# Editing a nanobody against a bacterial plasmid stabilization protein

The target is a bacterial plasmid stabilization protein: MYEVSVAHEAEKYYKKQDKDTKRRINKCIDNLTKEPFFGPHIKKLHGELEGKHRYEVGGIRIVYEVSSKSKTVDIKAIRSRGDVYKR

The starting nanobody is: QVQLVESGGGLVQPGGSLRLSCAASGFTFYFSAMTWVRQAPGKGPEWIAVIGLVGTIYRTDSTKGRFTISRDNAKNTLYLQMTSLKPEDTALYYCAKLSLATRRLLYRGPGTQVTVSS

In silico complex, binder last:
């Protein structure tokens, strides 16, 4: 399984979210600790975000990098599109 | 500065219950895997349970389901609910932050003593 680190701005965003949204974000991150490279909700990013990945489910979008050397998922940004799934 | 401080131990009769608490500070508790470990005199450490971001990852068979790990991320607190206590449960119980990648304890508390005796 992978370790988690979180960028300061992503942590700030997370702390502002309500309990239900935090729970949903936690589930997304937990899934990434098990498999950060492959799955229906994961895409590699290109261009300015080359080297990063995006995980998206249930109105939650997470941008992250994976360090194979330290076996770490480095959370760079977290966003919620609040009207997509109402909660 | 990382701190882990356990509480809730003490003397209890066989068949009794205790709830241990672990107050955490100095790290991002809610994104950390946490564990309870016990150590009896003259014995090696025994991992009791591990809790991840969304729930329990591991529970030792040796307690036969009598102990439940839980967490309250809003209070930065880890818990161990112990029931049907037996003399063999006598040990120092400590909480720790676990690296899921290396499976090593990164930080541990000083522990709280649990003594089960008539």
């Amino acid at each position: 399984m992978y370790e988690v680190s979180v960028a300061h701005e992503a942590e700030k965003y997370y702390k502002k979210q309500d309990k239900d949204t935090k729970r949903r974000i936690n589930k997304c991150i937990d899934n990434l600790t098990k498999e950060p490279f492959f799955g229906p909700h994961i895409k590699k990013l290109h261009g300015e975000l080359e080297g990063k990945h995006r995980y998206e489910v249930g109105g939650i979008r997470i941008v992250y990098e994976v360090s194979s050397k330290s076996k770490t998922v480095d959370i760079k940004a977290i966003r919620s599109r609040g009207d997509v799934y109402k909660r | 500065q990382v701190q882990l401080v356990e509480s809730g131990g003490g003397l209890v009769q066989p068949g009794g219950s205790l709830r241990l608490s672990c107050a955490a500070s100095g790290f991002t508790f809610y994104f950390s895997a946490m564990t309870w470990v016990r150590q009896a005199p003259g014995k090696g450490p025994e991992w009791i349970a591990v809790i991840g971001l969304v729930g329990t990852i591991y529970r030792t068979d040796s307690t036969k389901g009598r102990f439940t790990i839980s967490r309250d991320n809003a209070k930065n607190t880890l818990y161990l609910q112990m029931t049907s206590l037996k003399p063999e449960d006598t040990a120092l119980y400590y909480c720790a932050k676990l690296s899921l990648a290396t499976r090593r304890l990164l930080y541990r508390g000083p522990g709280t003593q649990v003594t089960v005796s008539s």

All structures and outcomes here are computed predictions, plausible but untested by experiment.

## Val54 to Gly

The predicted affinity conferred by Val54 to Gly, in the binder's CDR2 loop (numbered sequentially), far exceeds that of the starting design. Valine rests against the target's helix at Asn26, Lys27 and Asp30. Glycine hardly reaches them, but binder Tyr30 and Leu53 gain backbone hydrogen bonds to Asn26, and binder Leu100 meets target Thr33. Removing the side chain probably lets the binder settle closer. This mutant becomes the baseline.

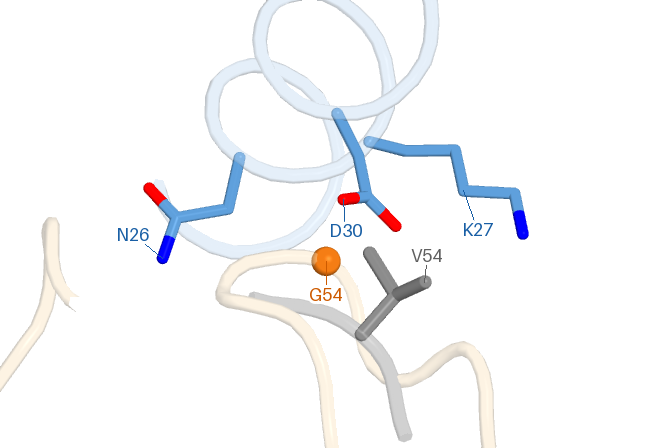
Val54 to Gly, with the old side chain in gray, the new residue in orange, and target Asn26, Lys27 and Asp30 in blue. These views use one predicted model apiece and draw its polar contacts as dashes; the text goes by what most predictions agree on, which may be fewer bonds.

## Leu53 to Pro

If we introduce Leu53 to Pro next door, we see tighter predicted binding. Proline gives up leucine's packing against target Ile29 and Asp30 but keeps the bond to Asn26. Binder Gly54, Gly55 and Thr56 gain backbone hydrogen bonds to Asp30, while Ala101 loses its own to target Glu3. Proline's rigid ring may shape the loop around Asp30. The edit is kept.

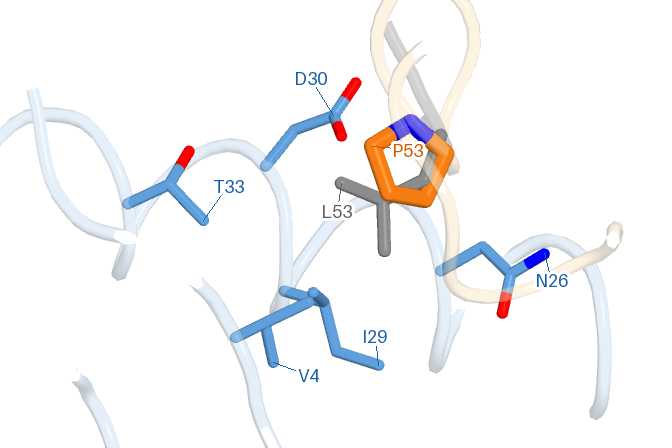
Leu53 to Pro beside target Asn26, Ile29 and Asp30.

## Phe31 to Tyr

With Phe31 to Tyr in CDR1, the binder is expected to bind far less strongly. Phenylalanine nestles among target Val6, Glu11, Tyr14 and Ile29, whereas the mutant cannot be placed reliably. The added hydroxyl may be unwelcome in this largely hydrophobic pocket. Phe31 stays.

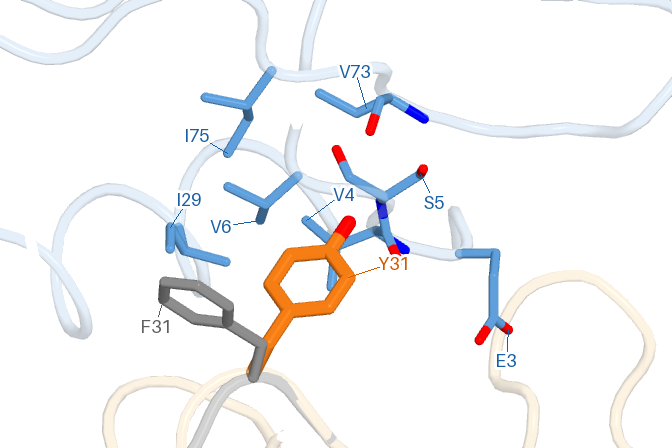
Phe31 to Tyr, overlaid on the earlier pose, near target Val4, Val6 and Ile29.

## Tyr58 to His

Benchmarked against the baseline, the CDR2 mutant Tyr58 to His ranks far lower for predicted binding. Both rings touch target Met1. Elsewhere, binder Thr56 gains contact with target Lys34, and binder Phe31 loses contact with target Glu11. These small shifts do not explain so large a drop. The edit is discarded.

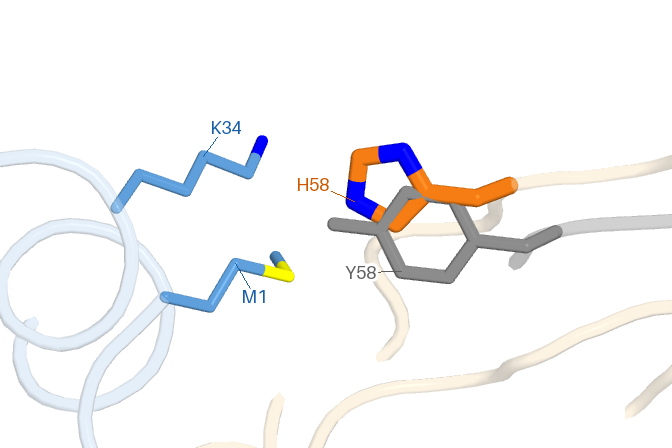
Tyr58 to His with target Met1 and Lys34.

## Gly52 to Leu

The modelled affinity conferred by Gly52 to Leu in CDR2 exceeds the baseline's. Glycine only grazes target Asp30, while leucine lies against both Asp30 and Met1, probably filling empty space. Binder Thr56 gains packing and a hydrogen bond with target Lys34, and binder Ala101 recovers its backbone bond to target Glu3. Leu52 joins the baseline.

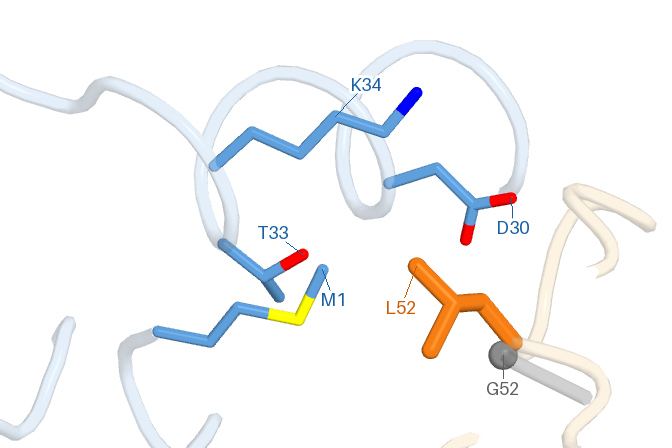
Gly52 to Leu among target Met1, Asp30, Thr33 and Lys34.

## Thr56 to Ser

If we introduce Thr56 to Ser in CDR2, predicted binding holds about steady. Serine keeps the hydrogen bonds to target Asp30 and Lys34, although the packing on Lys34 goes, as does a backbone bond between binder Gly54 and target Lys27. Threonine's methyl group seems dispensable, but the baseline keeps Thr56.

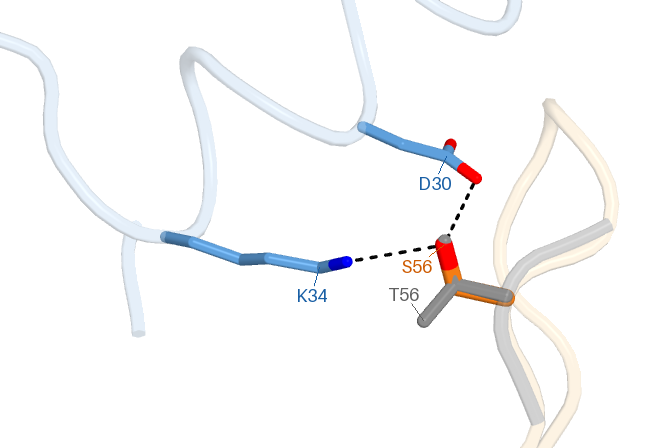
Thr56 to Ser beside target Asp30 and Lys34.

## Gly54 to Val and Ala101 to Ser

Edited with both Gly54 to Val in CDR2 and Ala101 to Ser in CDR3, the binder is predicted to bind far less strongly. In the baseline, Gly54 makes backbone hydrogen bonds to target Lys27 and Asp30, and Ala101 to target Glu3. The mutant has no dependable modelled position. Valine is the likelier culprit given the first mutant, but the effects cannot be separated here. Neither edit is kept.

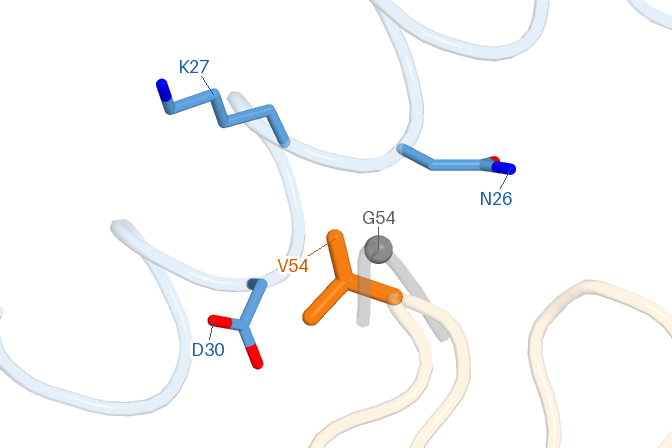
Gly54 to Val with target Asn26, Lys27 and Asp30.

## Gly54 to Asn

Against the baseline, the Gly54 to Asn mutant ranks far lower for computed binding. Glycine's backbone bonds to target Lys27 and Asp30 give way to an uncertain binding arrangement. Even a polar side chain may be too bulky this close to the helix, so Gly54 stays.

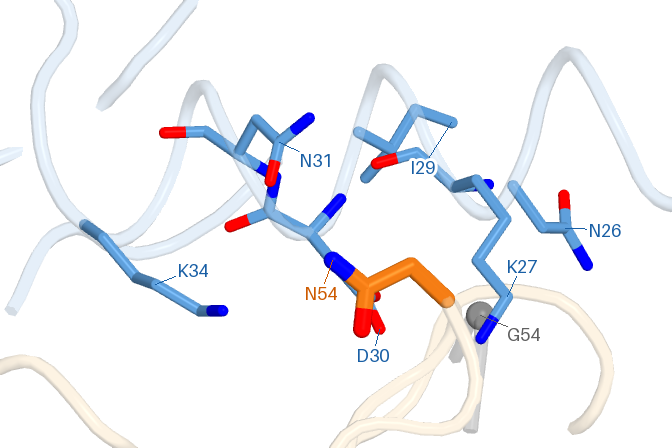
Gly54 to Asn, overlaid on the earlier pose, near target Asn26, Lys27 and Asp30.

## Tyr58 to Ile

The predicted affinity conferred by Tyr58 to Ile roughly equals the baseline's. Isoleucine leans on target Met1 as tyrosine does. Binder Thr56 trades its contacts with target Lys34 for packing on Asp30, and binder Leu100 reaches target Tyr2. Since histidine fares much worse, hydrophobic surface may matter more here than a ring. The baseline retains Tyr58.

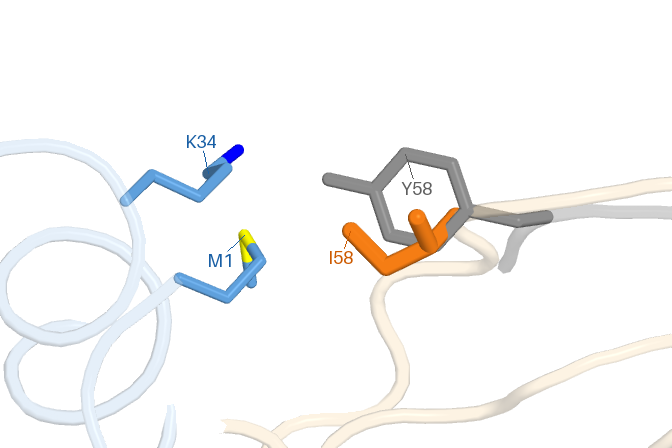
Tyr58 to Ile with target Met1 and Lys34.

## Pro53 to Lys

If we introduce Pro53 to Lys, we see much looser predicted binding. Proline makes a backbone hydrogen bond to target Asn26, but no convincing complex emerges with lysine. A site that accommodates leucine and prefers proline may be too enclosed for a long, charged side chain. Pro53 remains.

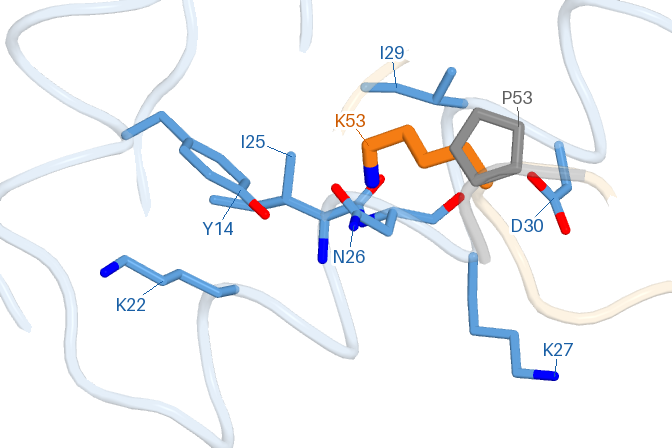
Pro53 to Lys, overlaid on the earlier pose, near target Asn26, Ile29 and Asp30.

## Tyr30 to Leu

With Tyr30 to Leu in CDR1, the binder is expected to bind far less strongly. Leucine touches target Glu11 and Tyr14 but lacks tyrosine's hydrogen bond to Glu11 and backbone bond to Asn26. Binder Gly54 loses its bond to target Lys27, and Thr56 its hold on target Lys34. A new salt bridge from binder Lys97 to target Glu3 apparently cannot compensate, and the edit is dropped.

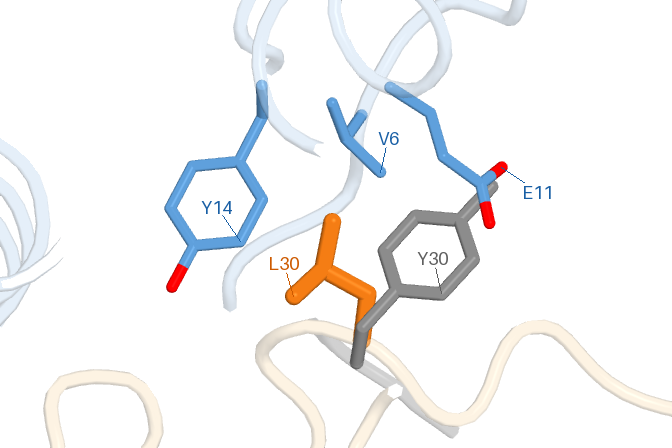
Tyr30 to Leu, with the old binder overlaid on the new pose, near target Val6, Glu11 and Tyr14.

## Gly54 to Ala

Compared with the baseline, the Gly54 to Ala mutant ranks far lower for predicted binding. Alanine presses against target Asn26, Lys27 and Asp30, keeping the backbone bond to Asp30 but not to Lys27. Binder Gly55 and Thr56 also lose their backbone bonds to Asp30. Even a methyl group seems to wedge the loop away from the helix, so glycine stays.

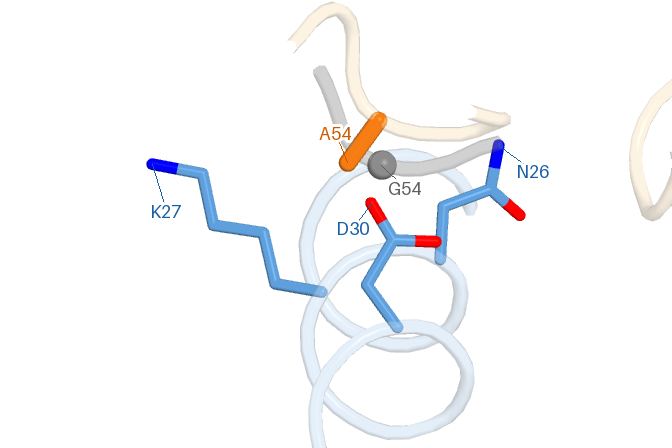
Gly54 to Ala beside target Asn26, Lys27 and Asp30.

## Thr28 to Ser and Ser99 to Asn

The computed affinity conferred by Thr28 to Ser in CDR1 together with Ser99 to Asn in CDR3 exceeds the baseline's. Ser28 hydrogen bonds to target Glu11, which threonine only brushes. Asn99 rests against target Glu3, replacing serine's hydrogen bond. Binder Lys97 gains a salt bridge to Glu3, while Ala101 loses its backbone bond there. Either edit or both could be responsible, and both carry forward.

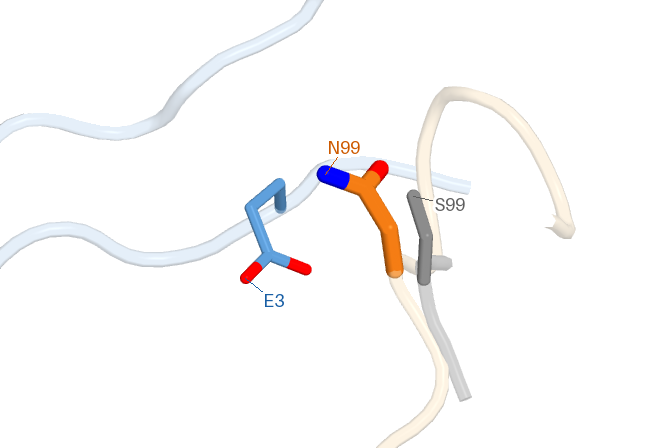
Ser99 to Asn beside target Glu3.

## Phe31 to Leu

If we introduce Phe31 to Leu, modelled binding loosens. Where phenylalanine spans target Val6, Glu11, Tyr14 and Ile29, leucine reaches only Val6. Binder Tyr30 and Pro53 also lose their backbone bonds to target Asn26. Leucine probably underfills the pocket, and it is not kept.

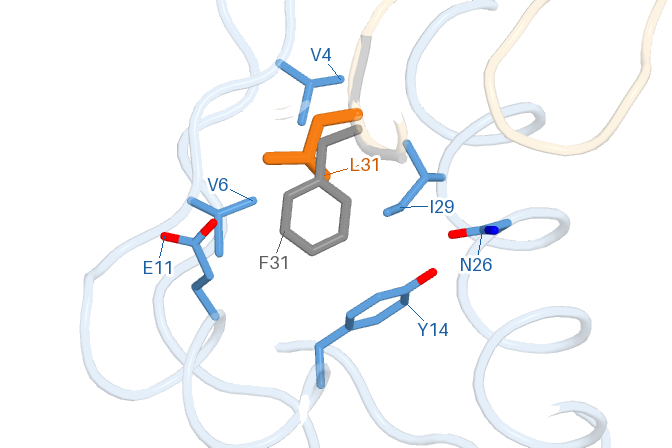
Phe31 to Leu among target Val6, Glu11, Tyr14 and Ile29.

## Tyr30 to Leu, revisited

If the current baseline takes Tyr30 to Leu, it is predicted to bind less strongly. Leucine keeps the contact with target Tyr14 but loses those with Glu11 and Asn26, and binder Ser28 lets go of Glu11 too. Tyrosine's reach and hydroxyl appear useful in both backgrounds, so it stays.

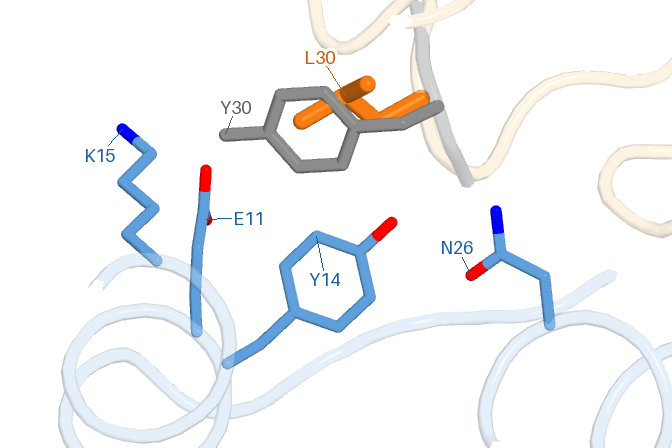
Tyr30 to Leu with target Glu11, Tyr14, Lys15 and Asn26.

## Phe31 to Trp

Benchmarked against the baseline, the Phe31 to Trp mutant ranks far lower for predicted binding. Tryptophan still contacts target Val6, Tyr14 and Ile29, and hydrogen bonds to Glu11. However, binder Ser28 and Tyr30 both lose Glu11, with Tyr30 now touching target Lys15. The larger ring may displace its neighbors. The baseline is unchanged.

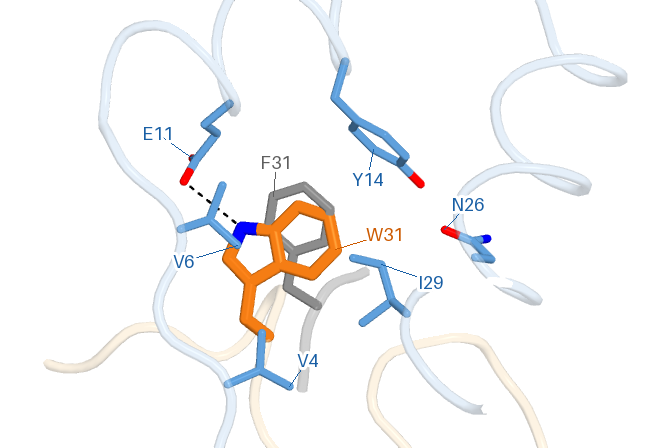
Phe31 to Trp among target Val6, Glu11, Tyr14 and Ile29.

## Phe31 to Met

The predicted affinity conferred by Phe31 to Met trails far behind the baseline's. Of phenylalanine's target partners, only Val6 remains. Binder Tyr30 and Pro53 lose their backbone bonds to target Asn26, and binder Leu52 parts from target Met1. A flexible chain seems a poor substitute for the flat ring, and Phe31 stays.

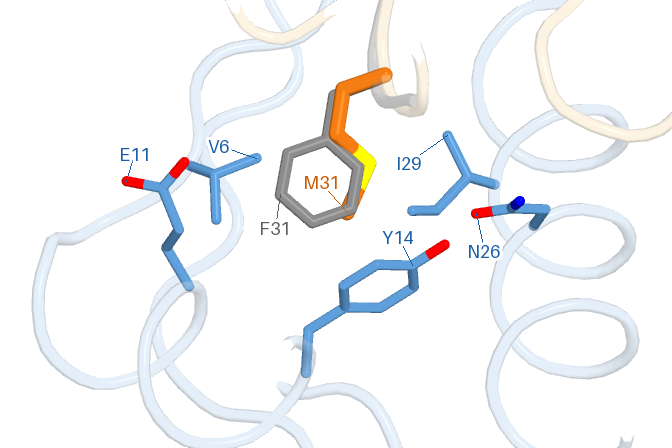
Phe31 to Met among target Val6, Glu11, Tyr14 and Ile29.

## What this target wants from a binder

The best design carries Thr28 to Ser, Gly52 to Leu, Leu53 to Pro, Val54 to Gly and Ser99 to Asn, and is predicted to bind far better than the start.

Its sequence is: QVQLVESGGGLVQPGGSLRLSCAASGFSFYFSAMTWVRQAPGKGPEWIAVILPGGTIYRTDSTKGRFTISRDNAKNTLYLQMTSLKPEDTALYYCAKLNLATRRLLYRGPGTQVTVSS

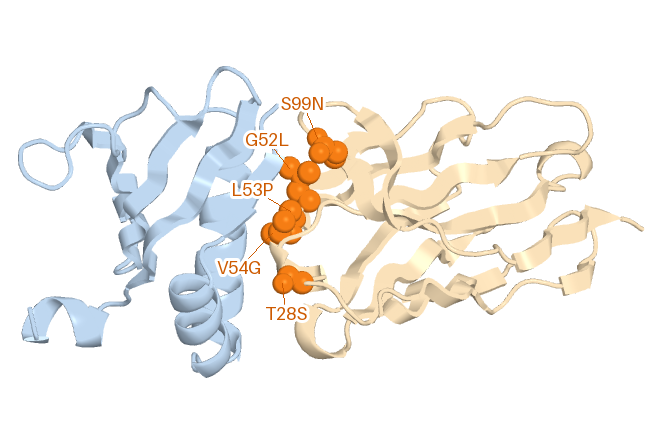
The final complex, with the target in pale blue, the binder in pale orange and side chains that differ from the start as orange spheres.

The predictions favor a CDR2 whose backbone hugs the target helix at Asn26, Lys27 and Asp30, with leucine at binder position 52, proline at 53 and, above all, glycine at 54. Either threonine or serine supplies the hydroxyl at 56, and either tyrosine or isoleucine at 58 covers target Met1.

In CDR1, they favor Phe31 for the pocket formed by target Val6, Tyr14 and Ile29, and Tyr30 for its hydrogen bond to target Glu11. Binder Ser28 and Asn99 are supported only as a pair. CDR3 holds target Glu3 through the charge of Lys97 and a backbone bond from Leu100, which also lies against target Met1 and Thr33.

The binder edits they argue against are a side chain at 54, lysine at 53, histidine at 58, leucine at 30, and a larger, more polar or nonaromatic replacement for Phe31.